# Fitting a minibinder to a deazaflavin-dependent oxidoreductase

A surface that mixes oily and charged groups poses a double problem: a binder must cover the nonpolar patches without stranding polar groups away from water. The site on this deazaflavin-dependent oxidoreductase, a nitroreductase-family protein from Pseudonocardia, is such a surface, with helices rich in methionine and leucine beside loops bearing arginine, lysine and aspartate.

Target sequence: MAARKTGTPPRWLKPMNRVLMGVQRLGLGMKELPVLTVPGRRSGEPRYTPVSVLHLDGQRYLLVGYPGADWGRNARAAGRGTLSVGRTAEPVRLIELDAQAALPVLREWPVAFEQGAGMMRDAGVVEAVTPEAFEKIAGVCPVFRIEADPGPAGTDR

Starting binder, 63 residues: MKESLREKYMRAFRELAANVPRLAELRKSDSPEAKAEAERVRAEIPRLLLFISLFDFPDDDDD

Folding the sequences together gives this model.
């Protein structure tokens, strides 16, 4: 960690965050580019991750498509973040689902996001792009529900 | 040789990093050719972001 904290930015993290911020700031009329911002759990620096947001039964969900993905670990640690779509920025809570609760989200994921699910198959995370194969990563790949974050009520008083 | 997931991630990141500033430059022009190329470049960005999103690897800061 030393090089990142001691005056030399990490070669990958800083440029990637800058690129992702640029895409968000450009507001290009690009179709709905959701970007999740959470602090790094050790660095505290904002981390910007493009995400797919599944809308199911009036709720919004995220899937961490690789169990060790850094944004999933940061999201779990923070429990909060900012979801930016286009020029809007929404403070959110990130509620990690247990394996049982994740099943409907996991079954729908390959139906809603065939390309991303194919990438997960090619990486060996799932065996196939099917609801049945995705059920098997319940409790392995984190699933979060996105809720609006009303902010700290205590500070308003 | 089979490309590792990390190598695929880095390639997608490099391509994305090139496409964003290119899109910004293309938007400075009114020519039909620049507009067409800007849309082509823009259309590639979601696919690259999806891959980066799915396979974001830990760095040394967030172990």
């Amino acid at each position: 960690m030393a090089a990142r904290k001691t005056g030399t930015p990490p070669r990958w993290l800083k440029p990637m965050n800058r690129v992702l911020m640029g895409v968000q700031r450009l507001g290009l009329g690009m179709k709905e580019l959701p970007v999740l911002t959470v602090p790094g759990r050790r660095s505290g620096e904002p981390r910007y991750t493009p995400v797919s947001v599944l809308h199911l039964d009036g709720q919004r969900y995220l899937l961490v498509g690789y169990p060790g993905a850094d944004w999933g670990r940061n999201a779990r640690a923070a429990g909060r973040g900012t979801l930016s779509v286009g020029r809007t920025a929404e403070p959110v809570r990130l509620i990690e689902l247990d394996a049982q609760a994740a099943l409907p989200v996991l079954r729908e994921w390959p139906v809603a996001f065939e390309q991303g699910a194919g990438m997960m198959r090619d990486a060996g995370v799932v065996e196939a792009v099917t609801p049945e194969a995705f059920e098997k990563i319940a409790g392995v790949c984190p699933v979060f529900r996105i809720e609006a974050d009303p902010g700290p009520a205590g500070t308003d008083r | 040789m089979k490309e590792s997931l990390r190598e695929k991630y880095m390639r997608a990141f490099r391509e994305l990093a090139a496409n964003v500033p290119r899109l910004a430059e293309l938007r400075k022009s009114d020519s039909p050719e620049a507009k067409a190329e800007a849309e082509r470049v823009r259309a590639e960005i979601p696919r690259l972001l999806l891959f980066i999103s799915l396979f974001d690897f830990p760095d040394d800061d967030d172990d």

Structures and binding effects alike came from a computer model's assessment of the interface, not from measurement. Each round applied one or more swaps to the parent, the best design so far, and compared the result with it. At the outset, the model could not place the binder on the target with confidence.

## Round 1: F13E

F13E left the modelled interaction about the same. It traded an aromatic ring in the binder's first helix for a carboxylate, but neither version docked convincingly, so the round said little about this position. The starting design remained the parent.

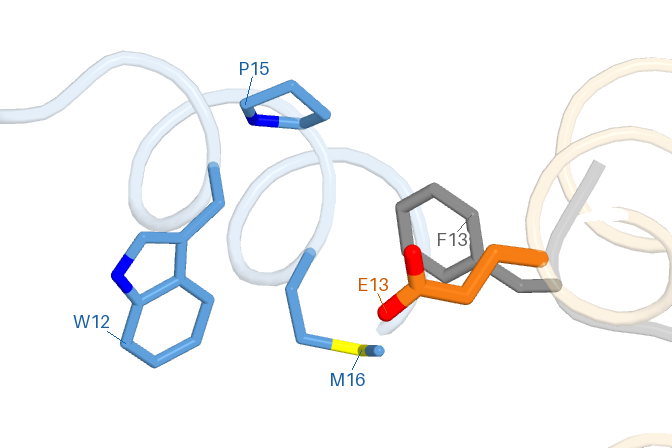
F13E is shown near target W12, P15 and M16, with the old side chain gray, the new one orange and target residues blue, as in all the close-ups. The close-ups each come from a single predicted structure, whose polar contacts are dashed; the text counts only contacts that most of the models share.

## Round 2: V20A/F55R/D62E

With V20A/F55R/D62E, the modelled interaction got weaker. These swaps trimmed a side chain in the first helix and altered two in the binder's C-terminal loop, or tail. The pose was still uncertain, so no contact could explain the decline. All three were dropped.

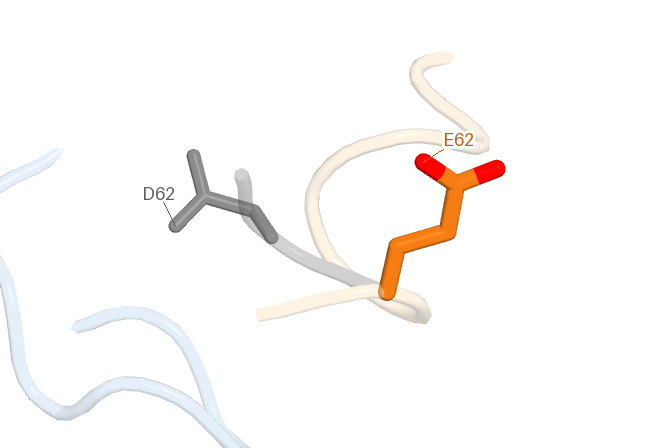
D62E is shown with the old binder laid onto the new pose and no target residue close enough to draw.

## Round 3: P46F

P46F strengthened the modelled interaction and became the parent. The binder now had a credible pose, with F46 of its second helix resting against target E32 and L33. The ring offered nonpolar surface, but removing proline, which lacks the amide hydrogen for helical hydrogen bonding, may also have helped.

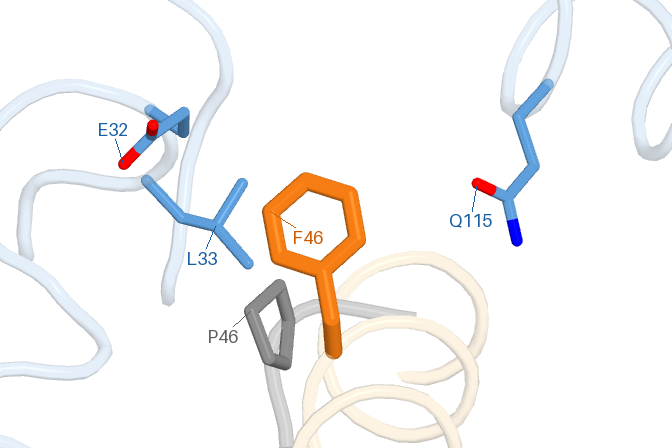
P46F is shown with target E32, L33 and Q115.

## Round 4: M10E

After M10E, the modelled interaction was essentially unchanged. In the binder's first helix, methionine had made no consistent target contact, whereas glutamate lay against target W12. The added contact brought no evident benefit, and the parent stayed.

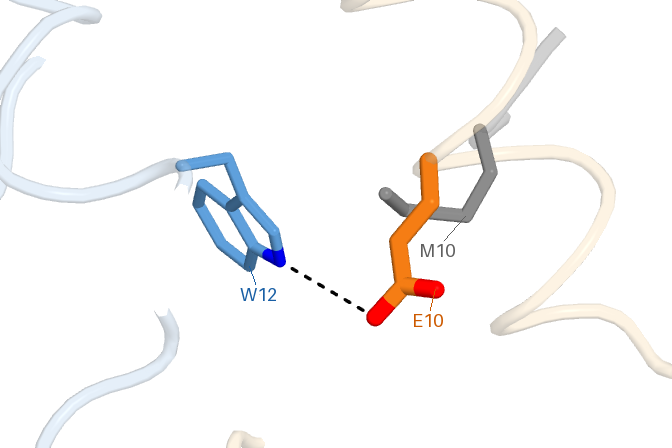
M10E is shown with target W12.

## Round 5: M10E/S53G/F57L

M10E/S53G/F57L made the modelled interaction stronger, and all three were kept. Binder E10 only grazed target W12. In the second helix, S53 had lain against target P50 and hydrogen-bonded to its backbone; glycine gave that up but kept the backbone hydrogen bond to target W71. Binder I52 also left P50.

In the tail, F57 had brushed target D70, while L57 settled against target Y66, a better partner for a nonpolar side chain. Since M10E alone had been neutral, the other swaps were likelier contributors, but their effects could not be separated.

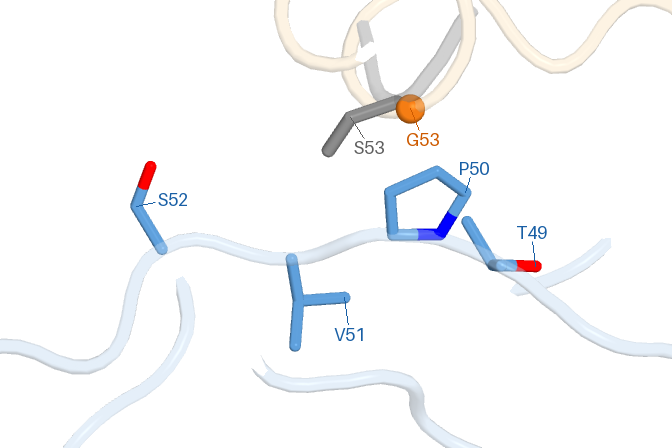
S53G is shown with target T49, P50, V51 and S52.

## Round 6: I52F

The swap I52F weakened the modelled interaction. Like isoleucine, the ring touched target M16, and it also reached P50, but the pose shifted. The binder gained contacts with target V23, L28 and G29 while its F51 left target M119 and its L57 left target Y66. The extra bulk may have displaced more useful packing, and I52 stayed.

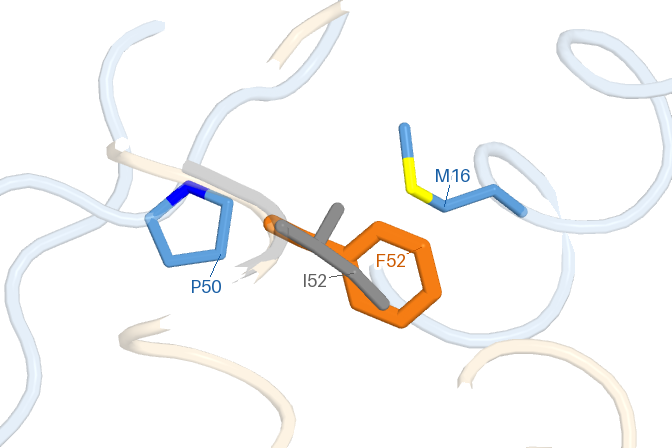
I52F is shown with target M16 and P50.

## Round 7: L54I

L54I gave a stronger modelled interaction and was carried forward. In the binder's second helix, leucine had met target G116, M119 and M120; isoleucine met G65, G116 and M119. Branching closer to the backbone may have suited the surface around these glycines, which have no side chains to hold a neighbor away.

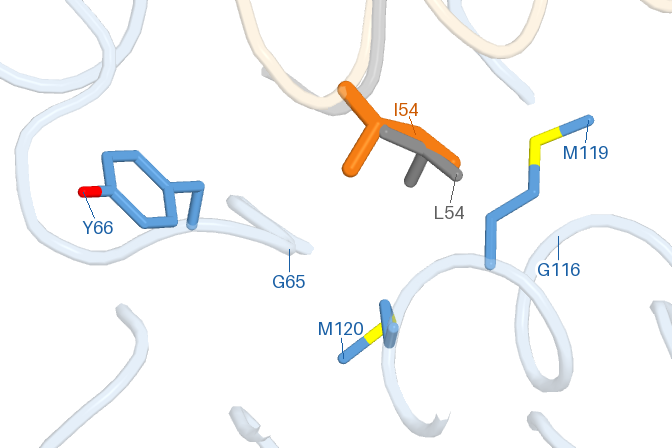
L54I is shown with target G65, Y66, G116, M119 and M120.

## Round 8: F55M

F55M made no real difference to the modelled interaction. At the start of the binder's tail, phenylalanine had covered target Y66, M119 and A123, whereas methionine retained only A123. New contacts, from binder P58 to target G68 and from binder D63 to the backbone of target R41, may have compensated. The parent kept F55.

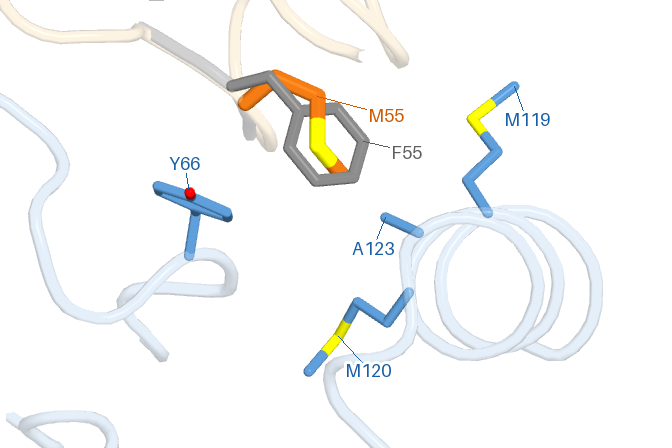
F55M is shown with target Y66, M119, M120 and A123.

## Round 9: L50I

With L50I, the modelled interaction grew stronger, giving a new parent. Leucine in the binder's second helix had touched target Q115, G116 and M119, while isoleucine touched only M119. However, binder I54 now reached target M120, suggesting that the helix sat better against the methionines. The gain came despite binder D56 approaching the like charge of target D70.

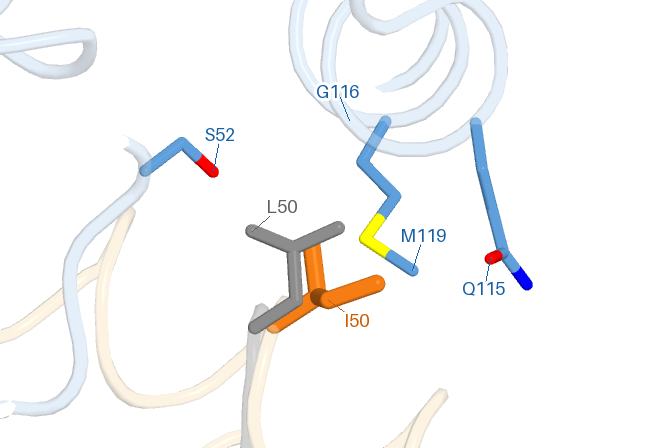
L50I is shown with target S52, Q115, G116 and M119.

## Round 10: A24S/D62N

A24S/D62N strengthened the modelled interaction, and both swaps were retained. Position 24 in the binder's first helix skimmed target L26 before and after. In the tail, D62 had lacked a steady partner, whereas N62 lightly touched target R41 and D70, and binder D63 gained contact with target S43. Removing a negative charge near D70 could have eased repulsion, though neither swap was tested alone.

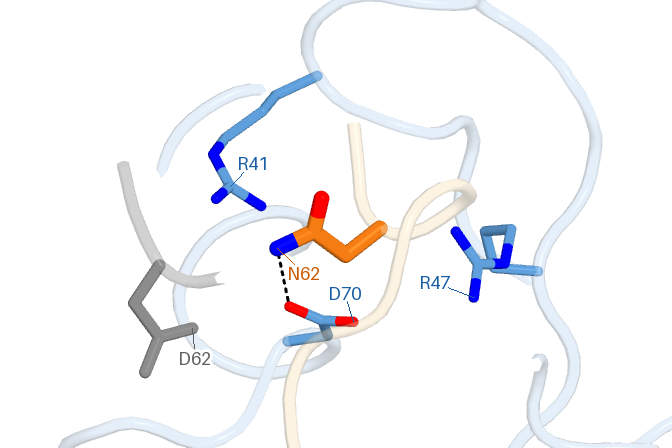
D62N is shown with target R41, R47 and D70, with the old binder laid onto the new pose.

## Round 11: R6Y/F46M/L49H

Under R6Y/F46M/L49H, the modelled interaction became far weaker, and the set was discarded. Binder position 6 moved from a glancing contact with target W12 to packing against K5. Binder F46 by now had no steady contact, while M46 met target M30 and E32. Binder L49 had lain against target V23 and L33; histidine kept L33, reached P50 and hydrogen-bonded to the backbone of P34.

The pose shifted, pulling binder Y9 and F13 off target K14 and binder I52 off target M16. A polar ring in a nonpolar patch was a plausible cause, but any of the swaps could have contributed.

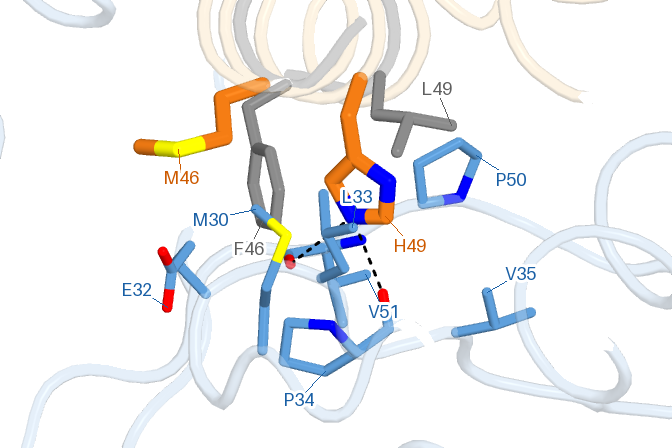
L49H and F46M are shown with target M30, E32, L33, P34, V35, P50 and V51.

## Round 12: L23G

L23G led to a weaker modelled interaction and was not kept. Leucine in the binder's first helix had nestled against target L26 and L28, whereas glycine scarcely reached L28. Binder D59 also lost its hydrogen bond to the backbone of target K14. Glycine probably left nonpolar surface uncovered and may have loosened the helix.

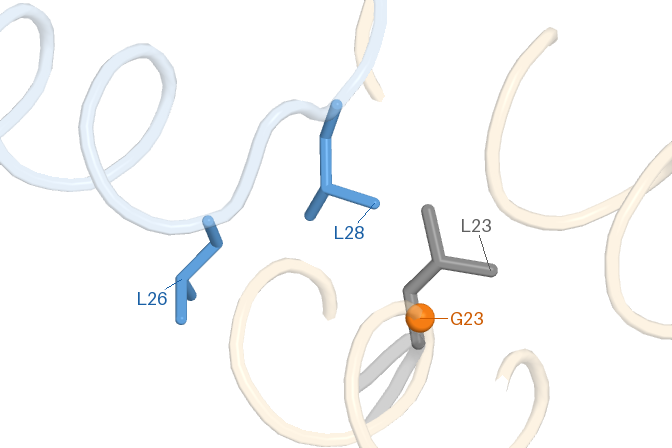
L23G is shown with target L26 and L28.

## Round 13: L49Q

Swapping in L49Q weakened the modelled interaction, so leucine stayed. Glutamine preserved the contacts with target V23 and L33 and added P50, but target K14 lost its packing with binder Y9 and F13 and its salt bridge with binder D56. As with histidine, a polar group among nonpolar neighbors may have disturbed how the binder sat.

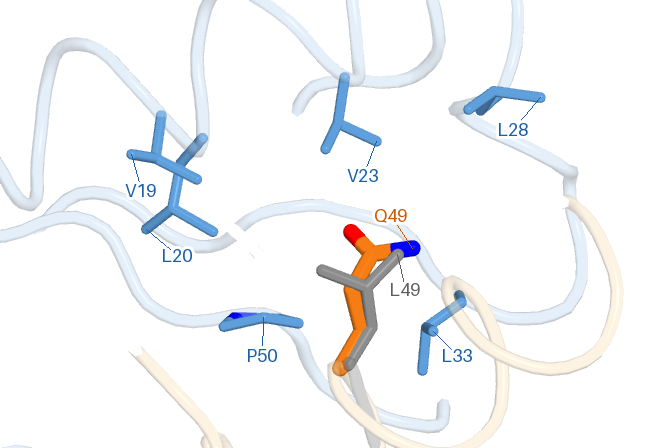
L49Q is shown with target V19, L20, V23, L28, L33 and P50.

## Round 14: D63W

D63W produced a weaker modelled interaction and was set aside. The binder's terminal aspartate had lain along target R42 and S43, with a backbone-to-backbone hydrogen bond to R41. Tryptophan made only a backbone hydrogen bond to R42, and the binder's first helix lost contacts with target W12 and K14. A small acidic residue probably suited this arginine-rich loop better.

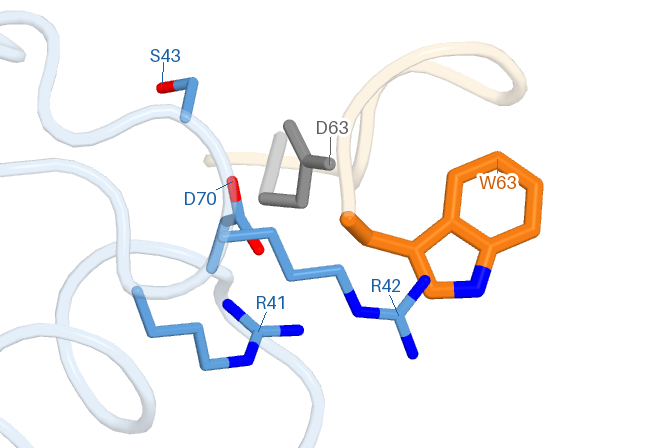
D63W is shown with target R41, R42, S43 and D70.

## Round 15: F51H/D61R

F51H/D61R left the modelled interaction much weaker, and the parent stood. Binder F51 had rested on target M119, and binder D61 had brushed target L13 and R47; the variant could no longer be placed reliably. A more polar ring beside methionine, a positive charge near arginine, or both could have been responsible.

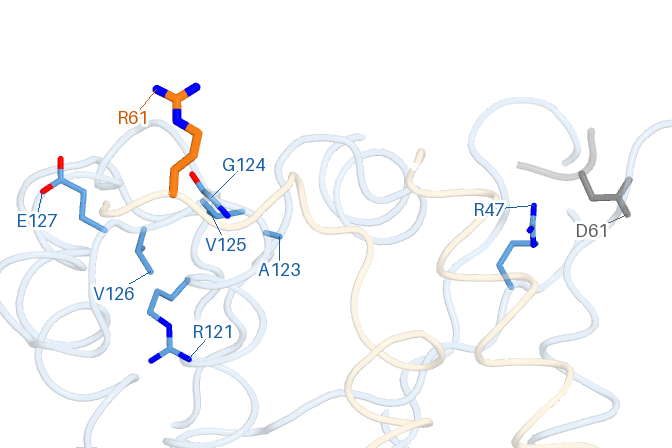
D61R is shown with target R47, R121, A123 and neighboring residues, with the variant laid onto the earlier design's pose.

## Round 16: I45M

Following I45M, the modelled interaction weakened sharply, and the swap was rejected. Isoleucine in the binder's second helix had only skimmed target V23, while methionine leaned on target L28. Farther away, binder Y9 and F13 lost target K14, and F13 also lost W12. The local contacts did not explain so large a drop; I45 may have helped position the binder's helices.

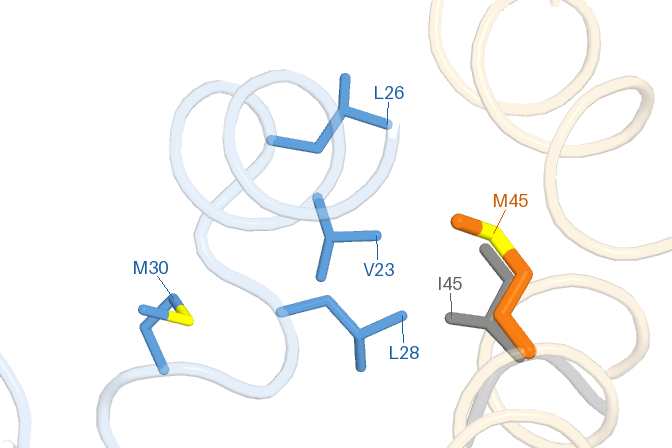
I45M is shown with target V23, L26, L28 and M30.

## The resulting design

The best design was the parent from round 10, carrying M10E/A24S/P46F/L50I/S53G/L54I/F57L/D62N. Its modelled interaction was far stronger than the starting design's, and its interface was predicted with confidence.

Final sequence: MKESLREKYERAFRELAANVPRLSELRKSDSPEAKAEAERVRAEIFRLLIFIGIFDLPDDDND

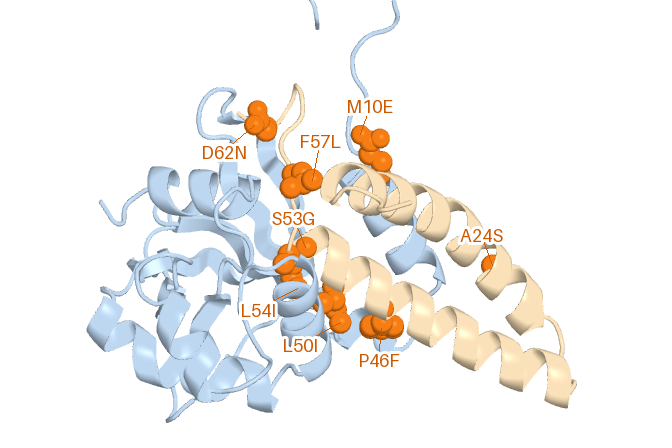
The whole final complex is shown with the target pale blue, the binder pale orange and the side chains that differ from the start as orange spheres.

## What this target wants from a binder

The predictions favored nonpolar side chains of the proper shape along both helices. Binder Y9 and F13 covered target W12 and K14, contacts that often vanished in weaker variants. Binder L23 met target L26 and L28, L49 met target V23 and L33, and I52 met target M16. Binder I50, F51, I54 and F55 clustered around target M119, with isoleucine preferred to leucine at 50 and 54 and methionine tolerated at 55.

Toward the tail, the favored design used backbone hydrogen bonds and acidic side chains. Binder G53 bonded to target W71, D56, D59 and D60 formed salt bridges with target K14, R47 and R11, respectively, and D63 lay along target R41 to S43. Among these, binder L57 added nonpolar contact with target Y66.

The predictions argued against proline at binder position 46, glycine at 23, polar residues at 49, methionine at 45 and bulky aromatics at 52 or 63, as well as the F51H/D61R pair. Above all, they favored swaps that preserved the seating of the whole binder, since a new local contact often came with losses elsewhere.